Nanobody mutations against a Streptomyces DUF2188 domain-containing protein

The nanobody covers an exposed strand of this Streptomyces protein, the following loop and one face of a neighbouring helix. Structures and binding effects here are all computed, with no experimental measurements behind them.

Target: MFGKKKRAVDAYDLEVTLRGKDGKTFTERASALDVDGCGQDGVAGAVAKEALERNPGAKHVRTVSKRTGNRGDR

Starting nanobody: DVQLVESGGGSVQAGGSLRLSCAASGKPSSALFYGWFRQAPGKEREGVAAGRINGGRTYYADSVKGRFTVSLDNAENTVYLQMNSLKPEDTALYYCAALYIIKTGSGVALIARYWGQGTQVTVSS

Numbering runs sequentially along each chain, not by an antibody scheme. The binder's CDR3 loop pairs its backbone with target S31, L33 and D36 and rests against helix residues G42, V43, A46, V47 and E50. Every mutation is made in the binder, on the running best, initially the starting design.

What happens with I to L at position 102 and G to A at position 105? Result: Predicted binding is unchanged. L102 keeps isoleucine's contacts with target A46 and E50 and adds V47, while position 105 still has no steady partner.

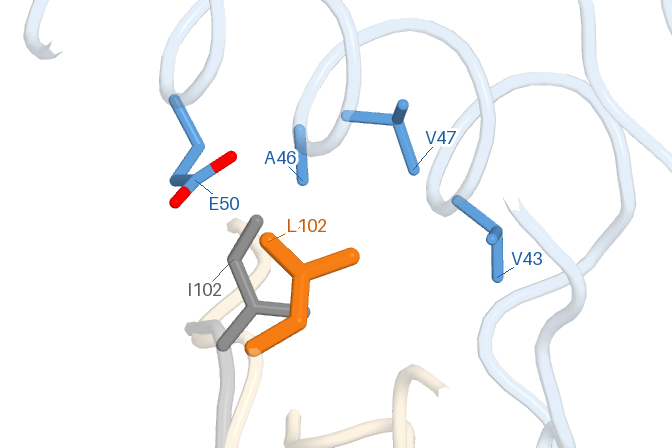
I to L at position 102 (old side chain gray, new orange), with target V43, A46, V47 and E50 in blue. Dashes in these pictures mark polar contacts in a single prediction; the text follows the consensus of the predictions, so the two can differ.

How do L to N at position 32 and A to T at position 109 fare? Result: The mutant ranks about level. Binder position 32 stays off the interface. T109 still touches target V43 and hydrogen-bonds to the target's L33 backbone, but binder V108 loses its backbone pairing with target D36, possibly offsetting that gain.

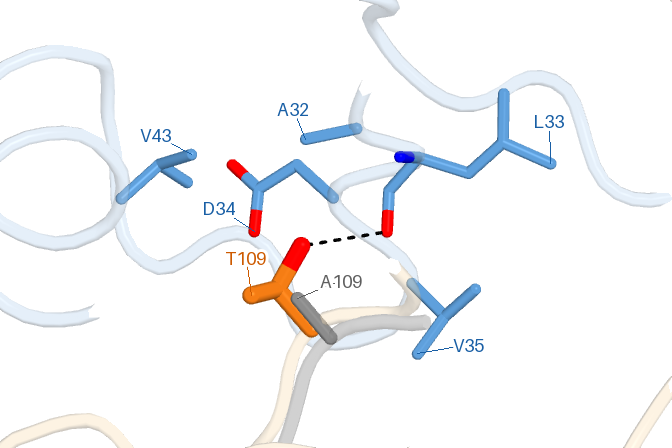
A to T at position 109, near target L33 and V43.

What does I to L at position 102 do alone? Result: The modelled interaction is about as strong. Leucine again adds target V47, while contacts with target S31, G42 and D36 slip elsewhere. Either isomer seems to suit this helix face.

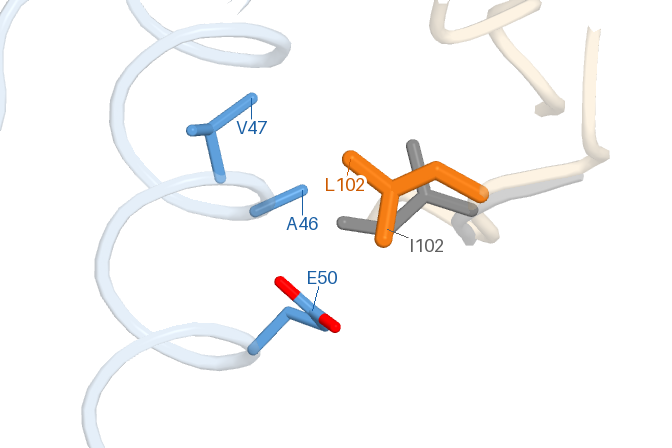
I to L at position 102, with target A46, V47 and E50.

What about R to Y at position 57? Result: Predicted binding holds steady. Neither side chain at this CDR2 position touches the target consistently, which probably explains the indifference.

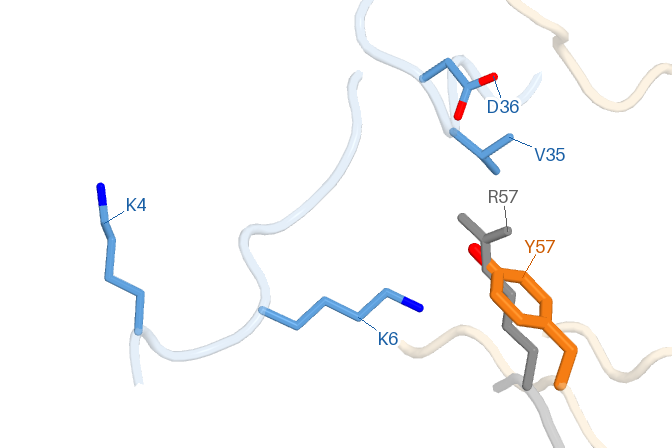
R to Y at position 57, with target K4, K6, V35 and D36.

What follows from Y to G at position 59 and R to T at position 113? Result: The mutant ranks lower. Glycine gives up tyrosine's packing on target V9. Threonine reaches target A30 but forfeits the salt bridge to target E50, and the binder shifts. Either loss could be responsible.

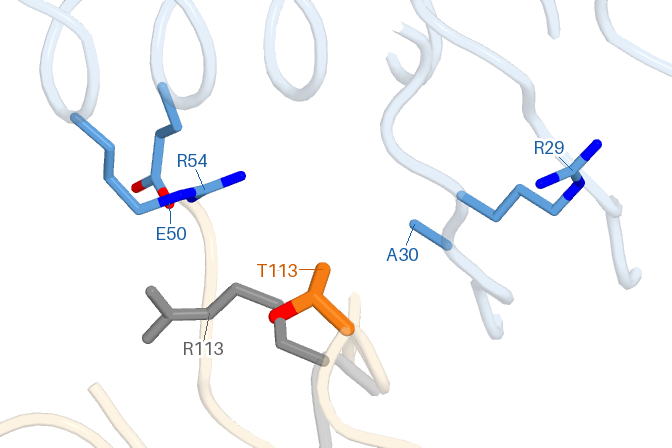
R to T at position 113, with target A30, E50 and R54.

How does A to V at position 112 compare? Result: Predicted binding is improved, making this the running best. V112 keeps the backbone hydrogen bond to target S31 and now packs against that residue too. Valine's branched side chain favors strand geometry, so it may also steady the pairing.

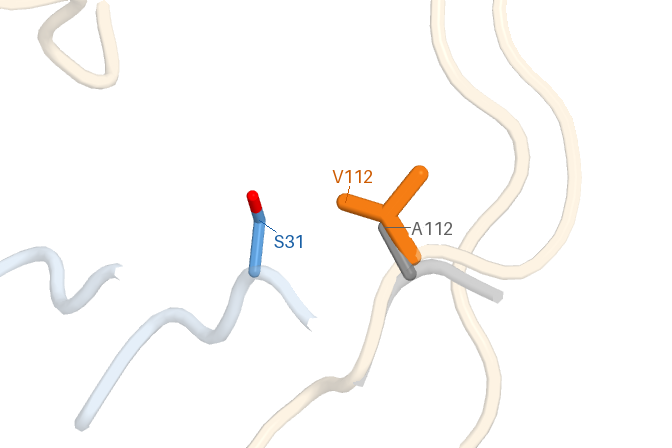
A to V at position 112, beside target S31.

What comes of V to K at position 108 and L to A at position 110? Result: The modelled interaction gets weaker. K108 lies against target D36 and pairs with its backbone. A110 retains the backbone bond to target L33 but loses leucine's packing on L33 and V35, a plausible cost.

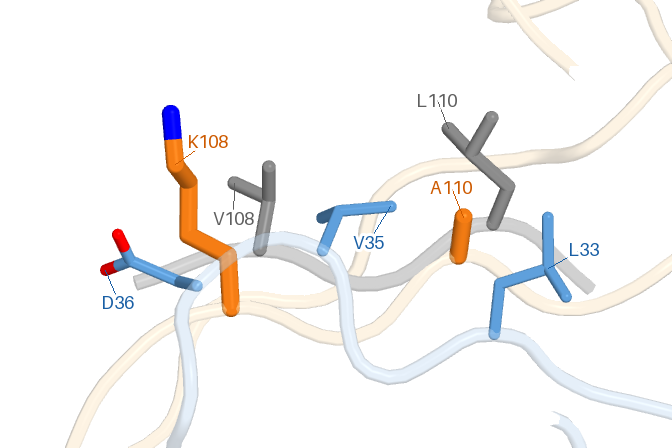
V to K at position 108 and L to A at position 110, with target L33, V35 and D36.

And V to S at position 112? Result: This mutant scores below the running best. The backbone bond to target S31 survives, but the side-chain packing goes and the binder shifts, suggesting that valine's bulk matters.

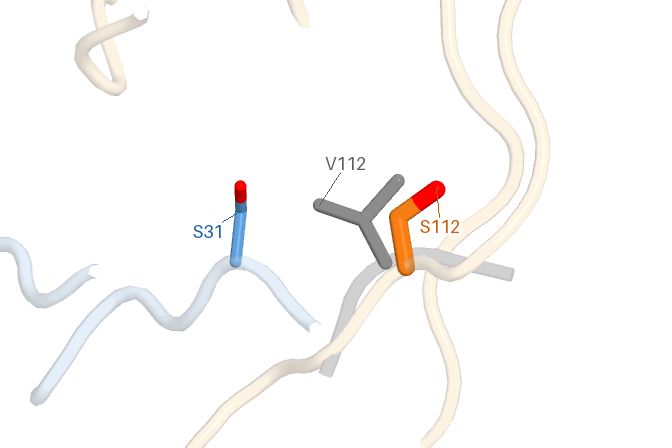
V to S at position 112, beside target S31.

How do K to F at position 103 and V to N at position 112 perform? Result: They are expected to reduce affinity. F103 only grazes target A46, as lysine did. N112 keeps the backbone bond to target S31 without packing there, echoing serine, though the two mutations are not separated.

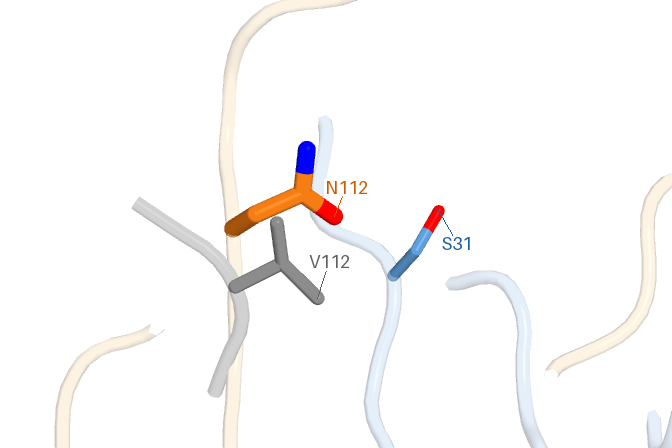
V to N at position 112, beside target S31.

What does V to K at position 108 do by itself? Result: Predicted binding is unchanged, despite a new salt bridge to target D36. Exposed charge pairs often gain little because they compete with water. This points to alanine at 110 as the likelier cost in the earlier pair.

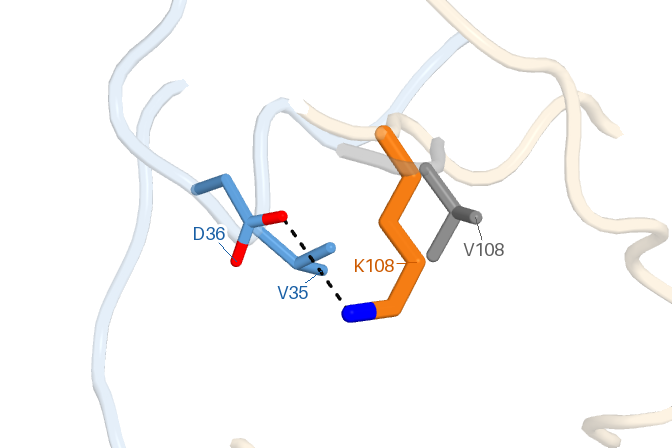
V to K at position 108, with target V35 and D36.

What about Y to S at position 59 and S to P at position 106? Result: The pair ranks lower. S59 trades tyrosine's contacts with target F2 and V35 for M1, and P106 loses a faint touch on target C38. Lost aromatic packing or a stiffened loop could explain it.

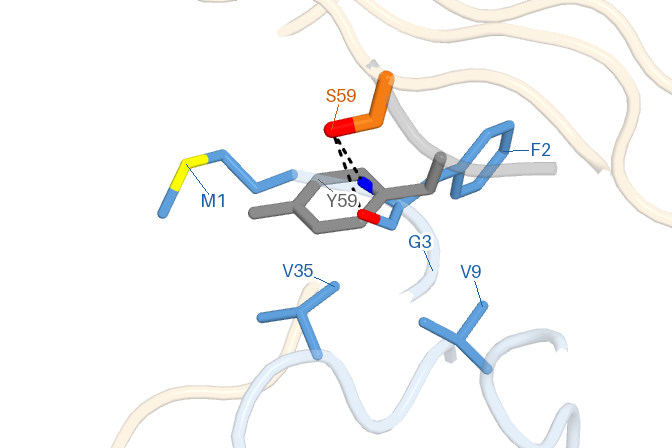
Y to S at position 59, with target M1, F2, V9 and V35.

What happens with G to Y at position 107 and L to W at position 110? Result: The mutant ranks far lower, and no reliable binding arrangement emerges. Glycine lay near target D36 and C38, and leucine against L33 and V35. Either large ring might crowd its site.

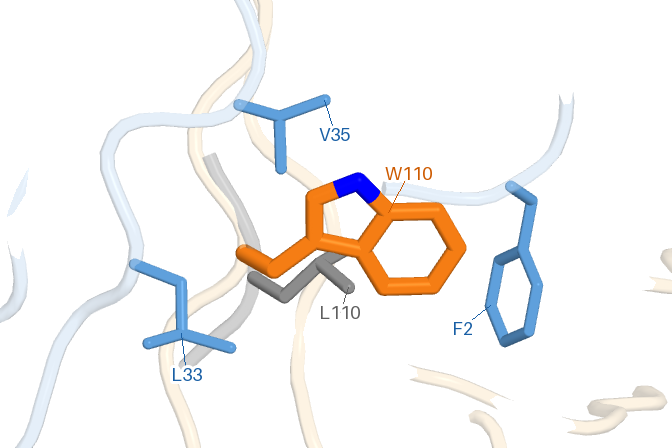
L to W at position 110, with target F2, L33 and V35.

How does A to F at position 109 fare? Result: Predicted binding is reduced. Alanine only brushed the target, whereas phenylalanine contacts its D34, C38, G42, V43 and A46. However, binder I102 and T104 lose contact with target V47 and G42, so the ring may wedge CDR3 away from the helix.

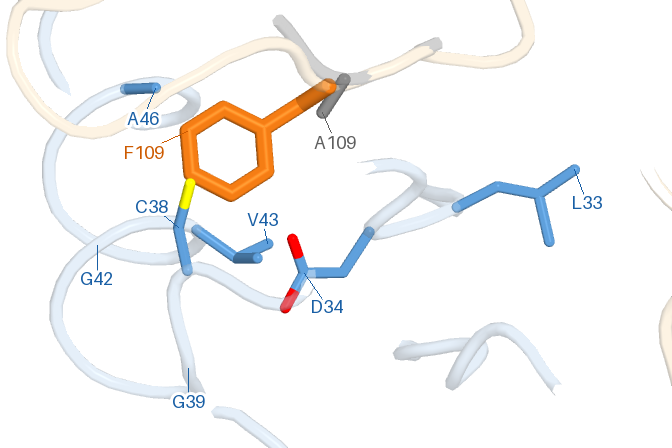
A to F at position 109, with target D34, C38, G42, V43 and A46.

What follows from Y to F at position 59 and L to K at position 110? Result: The mutant scores far below the running best, with no dependable placement on the target. Position 59 loses only a hydroxyl, while lysine brings charge to where leucine met nonpolar target L33 and V35. Lysine is the likelier cause, but is not tested alone.

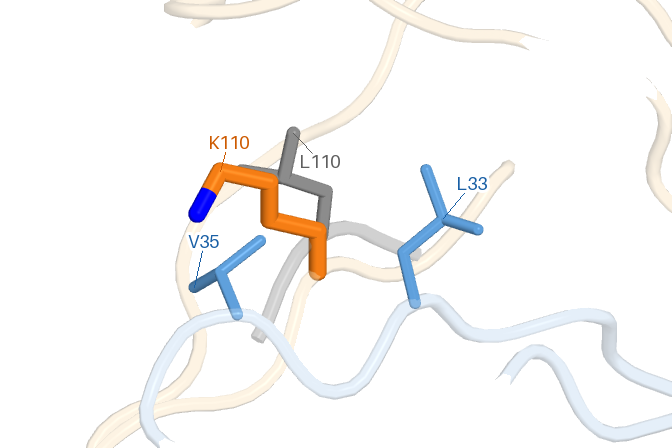
L to K at position 110, with target L33 and V35.

What does G to A at position 107 do? Result: The modelled interaction gets weaker, although the added methyl packs on target C38, which glycine merely skimmed. The contacts do not explain this; the loop may need glycine's backbone freedom.

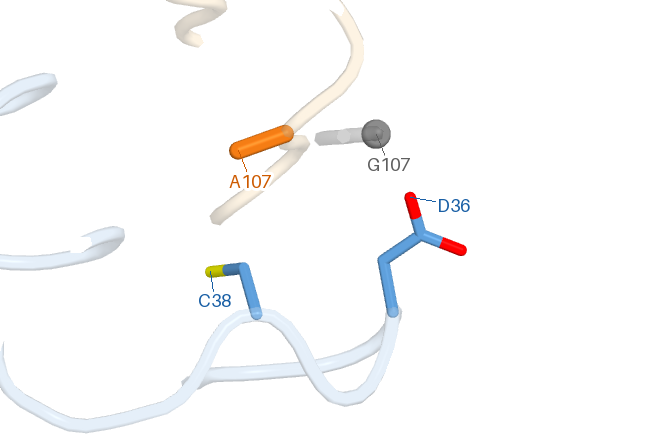
G to A at position 107, with target D36 and C38.

How do I to L at position 102 and I to L at position 111 compare? Result: The mutant ranks higher and becomes the running best. L102 keeps target A46, V47 and E50, while position 111 moves from target A30 and V47 toward E50. Since L102 alone was neutral earlier, L111 probably contributes, perhaps by fitting the helix better alongside it.

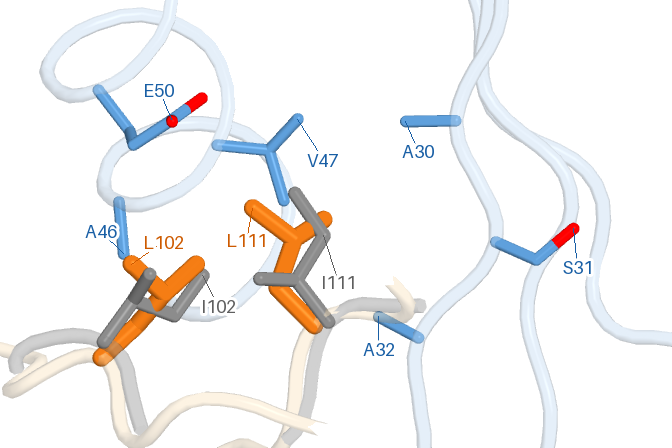
I to L at positions 102 and 111, with target A30, A46, V47 and E50.

What comes of Y to F at position 59 and L to Y at position 102? Result: Predicted binding is greatly reduced. F59 preserves the contacts with target V9 and V35. Y102 leaves target V47, reaching K49 and hydrogen-bonding to E53. Trading nonpolar packing for the helix's charged surface may be costly, though F59 cannot be cleared.

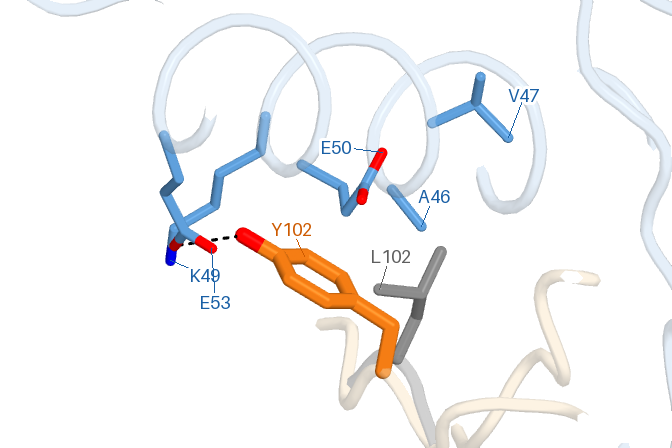
L to Y at position 102, with target A46, V47, K49, E50 and E53.

What about T to A at position 104 and A to V at position 109? Result: Together they are expected to enhance affinity, and the mutant becomes the running best. A104 keeps target C38 and G42 but releases A46. V109 packs on target C38 and V43, where alanine made only glancing contact. Shrinking one side chain may make room for the other, but their contributions are not separated.

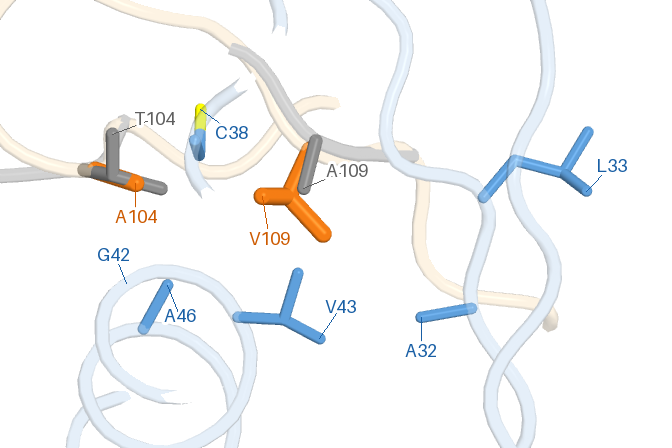
T to A at position 104 and A to V at position 109, with target C38, G42, V43 and A46.

How do L to D at position 32 and S to D at position 106 perform? Result: Predicted binding is unchanged. Neither binder position has a steady target contact before or after, so the new charges apparently find no partner.

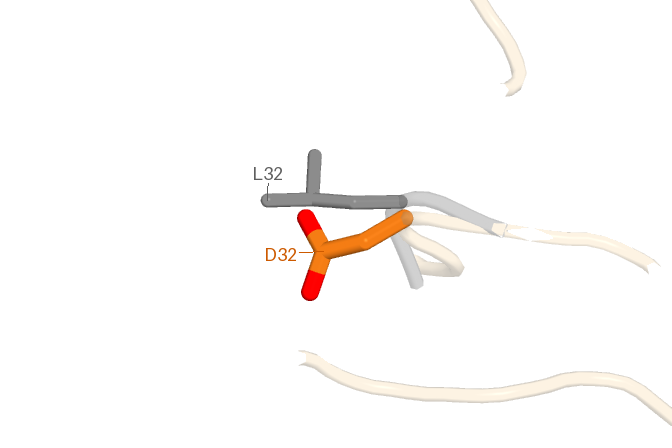
L to D at position 32, with no target residue close enough to draw.

The best design overall carries L102, A104, V109, L111 and V112. It ranks far above the start, with a confidently predicted interface.

Final nanobody: DVQLVESGGGSVQAGGSLRLSCAASGKPSSALFYGWFRQAPGKEREGVAAGRINGGRTYYADSVKGRFTVSLDNAENTVYLQMNSLKPEDTALYYCAALYILKAGSGVVLLVRYWGQGTQVTVSS

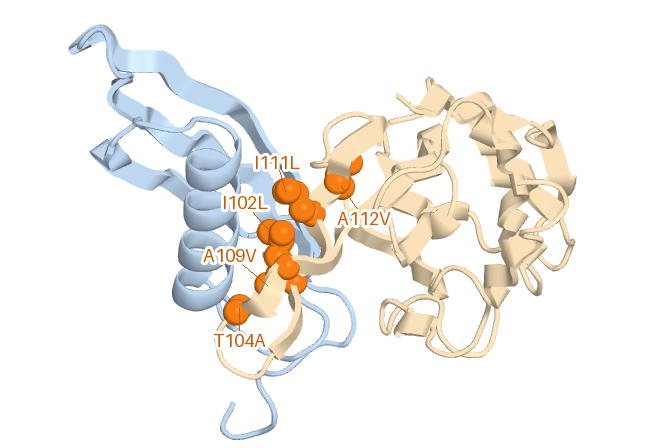
The final complex, with the target pale blue, the binder pale orange and side chains that differ from the start as orange spheres.

The predictions favor a CDR3 that pairs with the target strand and lays moderately sized nonpolar side chains against the helix. Along the strand, that means valine at binder position 112 against target S31, and leucine at 110, bonded to the target's L33 backbone and covering V35. On the helix side, they favor leucines at 102 and 111 over target V47 and E50, and alanine at 104 with valine at 109 around target C38, G42 and V43.

Binder G107 is best kept, as probably are Y59 against target V35 and R113 opposite target E50, although those two were only changed alongside other mutations. In the final model, framework E44 also forms salt bridges with target K66 and R71.

The predictions argue against serine at 112 and phenylalanine at 109 and, less directly, against asparagine at 112, tyrosine at 102, and small, charged or very bulky residues at 110. A salt bridge from 108 to target D36, or changes at positions away from the interface, offer no predicted gain.